Target, a YciI family protein from unclassified Frankia: MADLNRYELVVLRQGRPHPARGEDADYDRRQVEHLQYLESLRAGGSLVLYGGSDEPDTALRAALLFRTGSLDEARAAAEADPLVQAGYLAIEVVPFVSGFRAPERSLRSVDQ

Starting binder, a nanobody (VHH), numbered sequentially along its chain: QVQLQESGGGLVQAGGSLRLSCAKSGRPIKLSSMGWFRQAPGKEREFVAAILLKSDITNYADSVKGRFTILRDKGMNTAYLQMNSLEPEDTAVYYCAASRKPSFRPEDFDFWGQGTQVTVSS

The site comprised target helices bearing Tyr37, Leu41 and residues between Asp72 and Ala80, plus nearby loop residues including Ser46, Thr68 and Gly69. The starting nanobody engaged it mainly through CDR2 (including Leu52, Lys54, Ser55, Ile57 and Asn59) and CDR3 (Pro102, Phe104 and Arg105). All structures and binding outcomes were computed rather than measured. Substitutions refer to the nanobody.

## Variant 1

Ser32→Gly + Lys54→Arg made binding more likely, by the model, and became the current lead. In CDR2, Lys54 had hydrogen-bonded to the target's Thr68 backbone and rested against Glu73. Arg54 kept both contacts, added a bond to the Gly69 backbone, and bonded to Glu73 through its own backbone, as did neighbouring Ser55. Arginine's broad, donor-rich tip may suit this loop. Position 32, in CDR1, only grazed Glu73 either way, but neither substitution was tested alone.

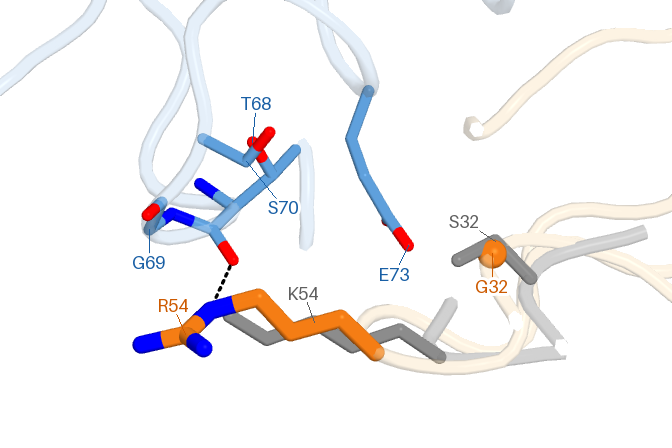
Ser32→Gly + Lys54→Arg near target Thr68, Gly69 and Glu73, with old side chains gray, new ones orange and target residues blue. In every panel, a dashed line is a polar contact in that particular model; some don't hold up in repeat predictions, and the text doesn't count them.

## Variant 2

With Ser55→Phe, the model found binding far less likely and gave no reliable pose. Ser55 had nestled against target Thr68 and hydrogen-bonded to Glu73 through both side chain and backbone. Phenylalanine lacks the hydroxyl and was probably too bulky.

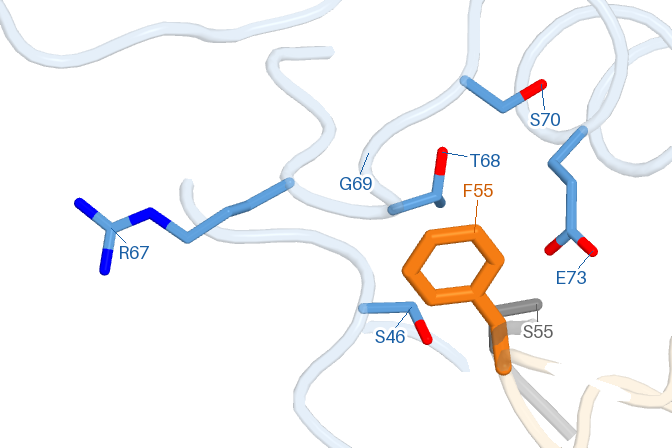
Ser55→Phe laid onto the earlier pose, near target Ser46, Thr68 and Glu73.

## Variant 3

Gly32→Lys + Arg54→Tyr was predicted to be much less likely to bind. Tyr54 lost arginine's bonds to the target loop and only brushed Glu73, while Lys32 made no lasting contact. Binder Leu52 and Ser55 also lost contacts, and new polar interactions elsewhere did not compensate.

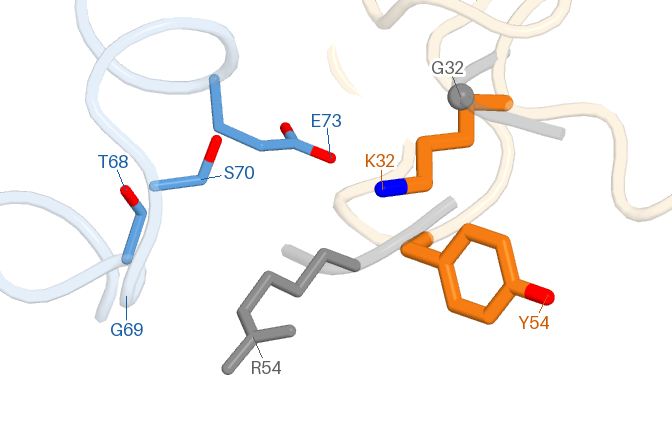
Gly32→Lys + Arg54→Tyr near target Thr68, Gly69 and Glu73.

## Variant 4

Arg54→Ile alone sharply lowered the modelled likelihood of binding. No dependable pose emerged. Isoleucine's branched, nonpolar side chain cannot donate hydrogen bonds to the target's Thr68 and Gly69 backbone or complement acidic Glu73, which plausibly explains the loss.

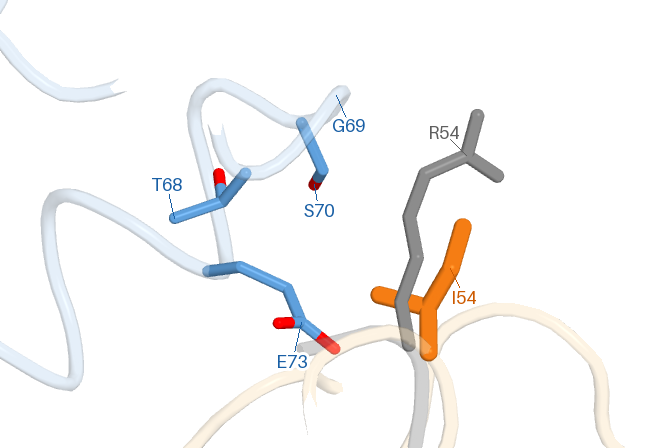
Arg54→Ile laid onto the earlier pose, near target Thr68, Gly69 and Glu73.

## Variant 5

Arg54→Gly + Ser55→Ile also left binding far less likely in the model. The complex could not be placed with confidence. The pair removed both side chains that had hydrogen-bonded to the target loop and Glu73, and their effects could not be separated.

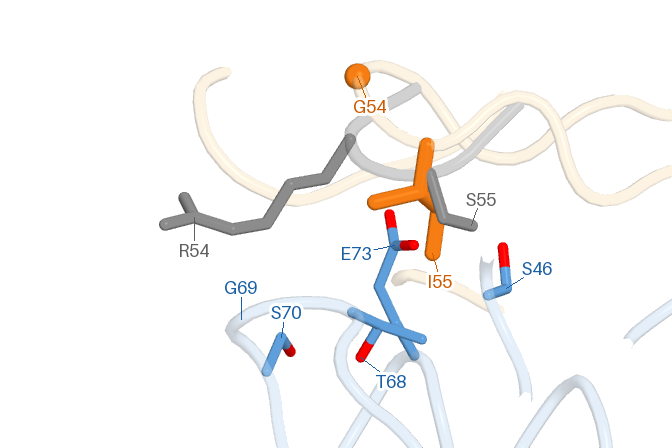
Arg54→Gly + Ser55→Ile laid onto the earlier pose, near target Thr68, Gly69 and Glu73.

## Variant 6

Asn59→Val raised the predicted likelihood of binding and joined the current lead. Asn59 had leaned on target Ala80, whereas valine lay against Tyr37. A compact nonpolar group may suit this hydrophobic patch better than an amide, although the contact was only faint in the next lead.

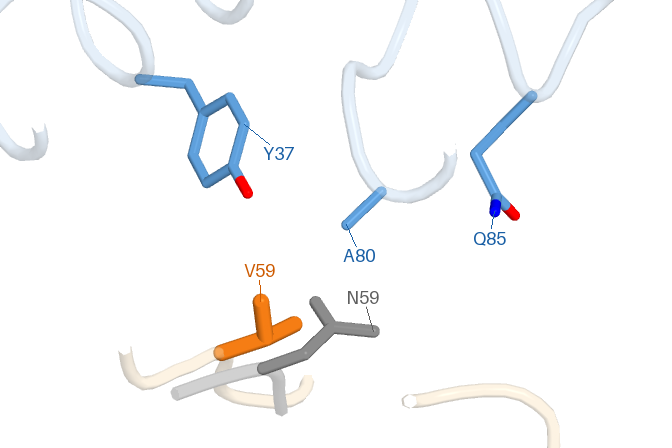
Asn59→Val near target Tyr37, Ala80 and Gln85.

## Variant 7

Leu53→Arg + Asp56→Gly was more likely to bind, by the model, and both CDR2 substitutions were carried forward. The contacts did not explain the gain. Position 53 kept its backbone bond to target Glu73, position 56 made no persistent contact before or after, and Arg54 lost its bond to Thr68. A more positive loop might suit the acidic site.

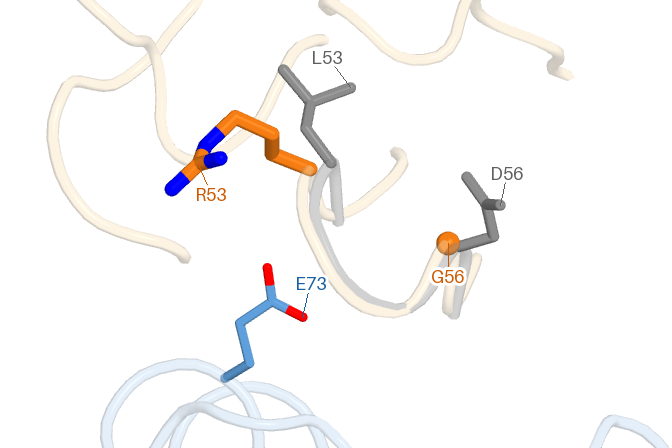
Leu53→Arg + Asp56→Gly near target Glu73.

## Variant 8

Pro102→Leu made predicted binding much less likely. Proline had sat against target Asp72 and Glu73, and with leucine the model found no trustworthy pose. The compact ring may both fit this surface and hold CDR3 in shape.

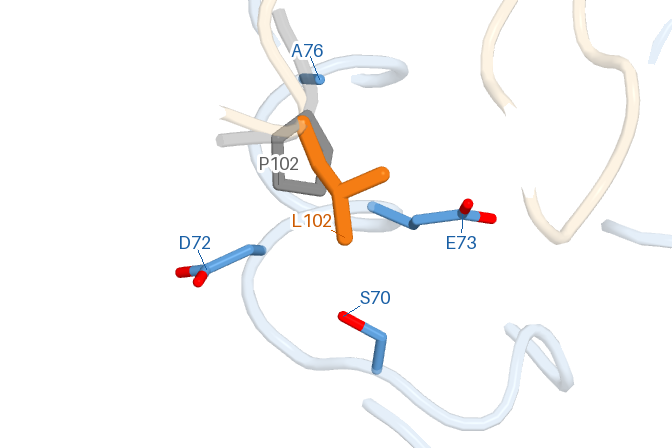
Pro102→Leu near target Asp72, Glu73 and Ala76.

## Variant 9

The model rated Leu52→Ala + Arg54→Thr far less likely to bind. The pose became uncertain. Leu52 had covered target Glu73 and Ala76, and Arg54 had reached Gly69 and Glu73. Shortening both probably removed too much contact, though each one's share was unknown.

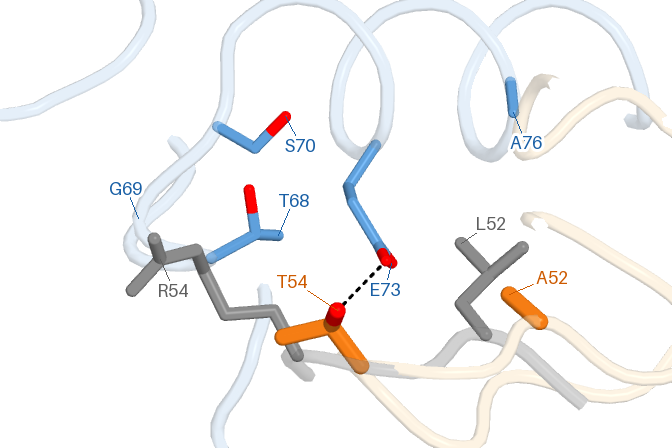
Leu52→Ala + Arg54→Thr near target Gly69, Glu73 and Ala76.

## Variant 10

For Val59→Ala + Pro102→Val, the computed likelihood of binding fell steeply. Val102 still met target Asp72 and Glu73, but Ala59 lost a light touch on Tyr37. Binder Arg53 lost its backbone bond to Glu73, while Arg54 regained its bond to Thr68. Together with Variant 8, this suggested that proline's backbone constraint mattered, although Ala59 may have contributed.

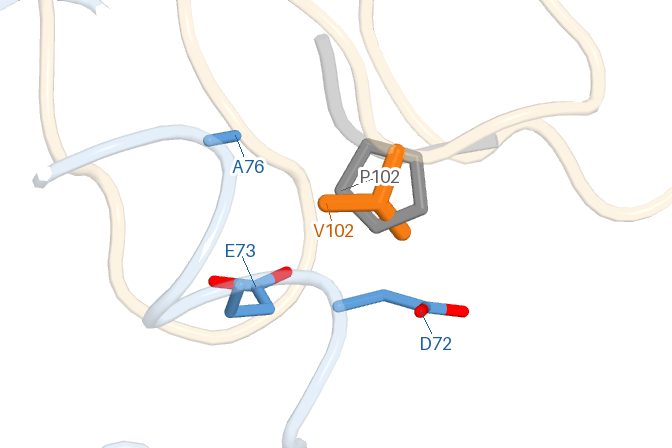
The Pro102→Val substitution near target Asp72, Glu73 and Ala76.

## Variant 11

Ser103→Thr was about as likely to bind as the current lead, by the model, and was not retained. Both residues merely skimmed target Ala76, so the extra methyl group in CDR3 apparently had little to gain or disturb.

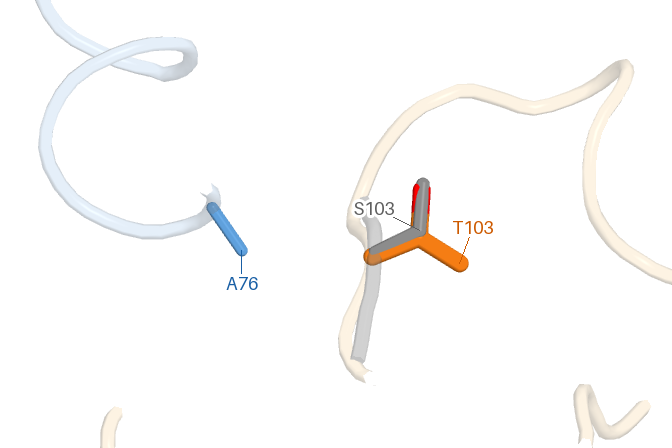
Ser103→Thr near target Ala76.

## Variant 12

Arg53→Tyr + Ser55→Arg greatly reduced the predicted chance of binding. Both positions kept their backbone bonds to target Glu73. Arg55 reached Ser46 and the Gly45 backbone, and Arg54 bonded to Thr68 again, but serine's side-chain bond to Glu73 was gone. That loss may have outweighed the new contacts, though Tyr53 could share responsibility.

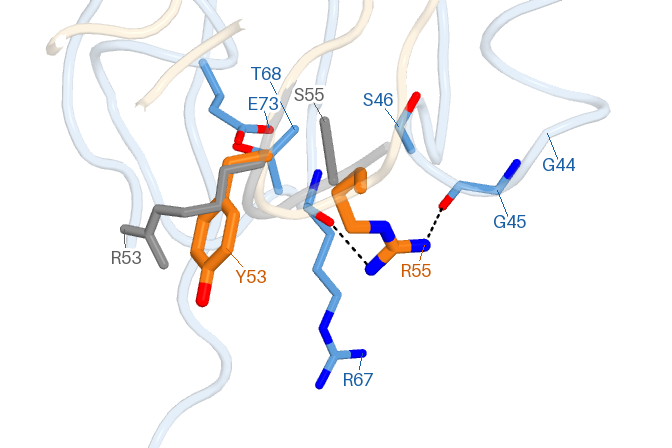
Arg53→Tyr + Ser55→Arg near target Gly45, Ser46, Thr68 and Glu73.

## Variant 13

By the model, Ser55→Ala + Val59→Ile was less likely to bind. Ala55 preserved the Thr68 contact and the backbone bond to target Glu73, but lacked the hydroxyl bond. Ile59 settled against target Ala80, binder Phe104 gained Glu79, and both Leu52 and Phe104 lost their packing on Ala76. The result again pointed to the serine hydroxyl, without isolating it.

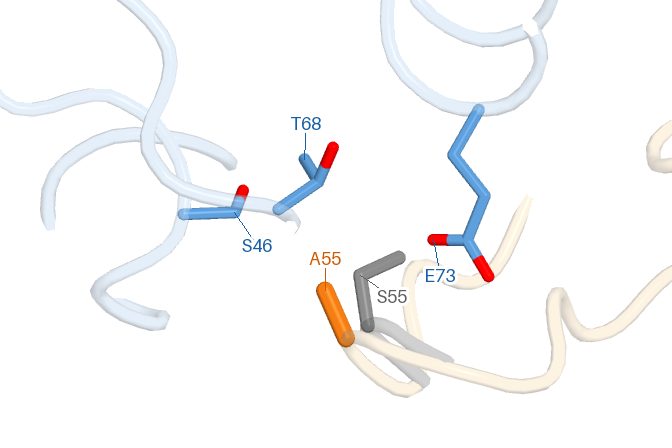
The Ser55→Ala substitution near target Ser46, Thr68 and Glu73.

## Variant 14

Gly32→Lys + Arg54→Lys left the modelled likelihood of binding essentially unchanged and was not adopted. Lys54 hydrogen-bonded to the target's Gly69 backbone and kept its own backbone bond to Glu73, though it no longer lay against that residue, and Leu52 lost Ala76. Lys32 stayed peripheral. Either long, basic residue therefore seemed acceptable at position 54, and tyrosine became the likelier cause of the decline in Variant 3.

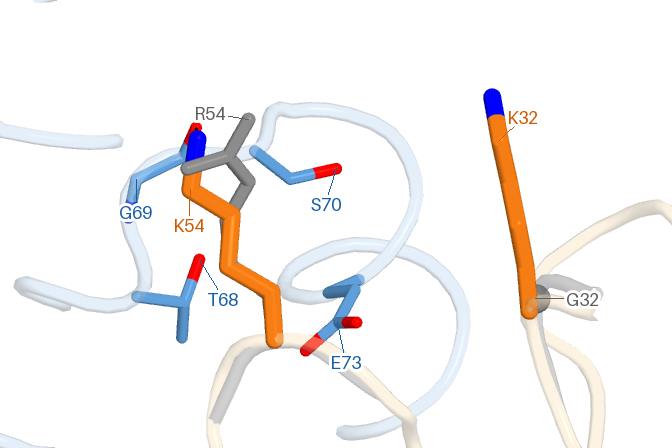
Gly32→Lys + Arg54→Lys near target Thr68, Gly69 and Glu73.

## Variant 15

Binding was predicted to be less likely with Ile57→Met. Methionine kept isoleucine's contacts with target Leu41, Ser46 and Ala77 and added Phe66 and Glu73. Binder Val59 and Phe104 also gained contacts, while Arg54 lost its packing on Glu73. The longer, more flexible side chain may have touched more while fitting less well.

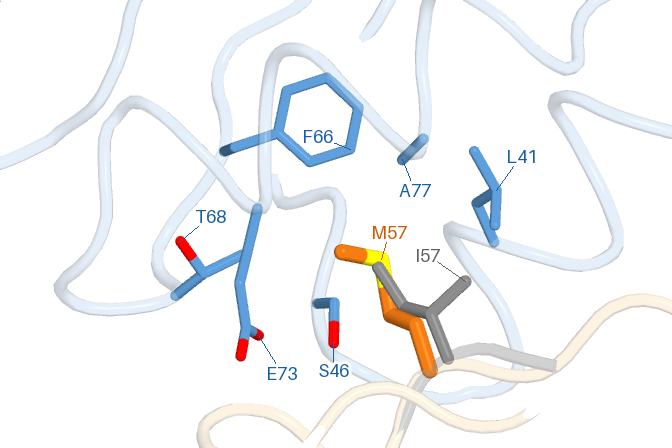
Ile57→Met near target Leu41, Ser46, Phe66, Glu73 and Ala77.

## Variant 16

Arg54→Ser + Arg105→Gln lowered the computed likelihood of binding. Ser54 retained the backbone bond to target Glu73 but no longer packed against it or Gly69. Position 105 had salt-bridged to target Glu79 in the starting design but only grazed it in the current lead, and glutamine was similarly marginal. The shorter reach at 54, or the loss of two positive charges, could explain the decline.

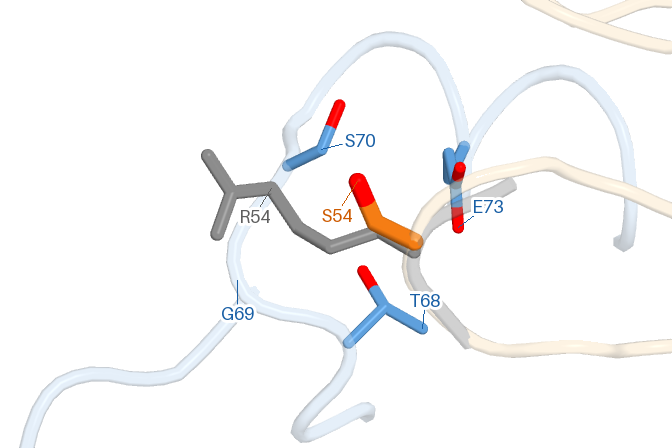
The Arg54→Ser substitution near target Thr68, Gly69 and Glu73.

## Final design and target preferences

Variant 7 was the best overall, carrying Ser32→Gly + Leu53→Arg + Lys54→Arg + Asp56→Gly + Asn59→Val. By the model, it was far more likely to bind than the starting design and had a confident interface, although framework Asp62 lay near the like-charged target Glu33.

Final sequence: QVQLQESGGGLVQAGGSLRLSCAKSGRPIKLGSMGWFRQAPGKEREFVAAILRRSGITVYADSVKGRFTILRDKGMNTAYLQMNSLEPEDTAVYYCAASRKPSFRPEDFDFWGQGTQVTVSS

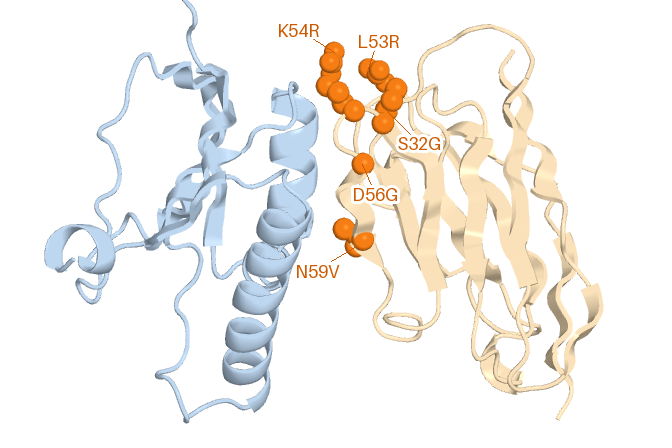
The final complex, with the target pale blue, the binder pale orange and side chains that differ from the start as orange spheres.

The predictions favored a CDR2 organized around target Glu73, with backbone hydrogen bonds from binder positions 53 to 55 and a small hydroxyl side chain at 55. Position 54 was best served by arginine or lysine reaching the target's Gly69 loop. Around this polar core, the favored designs kept nonpolar packing: Leu52 and Phe104 on target Ala76, Ile57 against Leu41 and Ala77, Val59 near Tyr37, and Pro102 against Asp72 and Glu73. Positions 32 and 103 appeared tolerant.

The predictions argued against uncharged replacements at 54, bulk or loss of the hydroxyl at 55, methionine at 57 and replacement of Pro102. Extra contacts alone were a poor guide, and preserving the network around Glu73 appeared to matter more.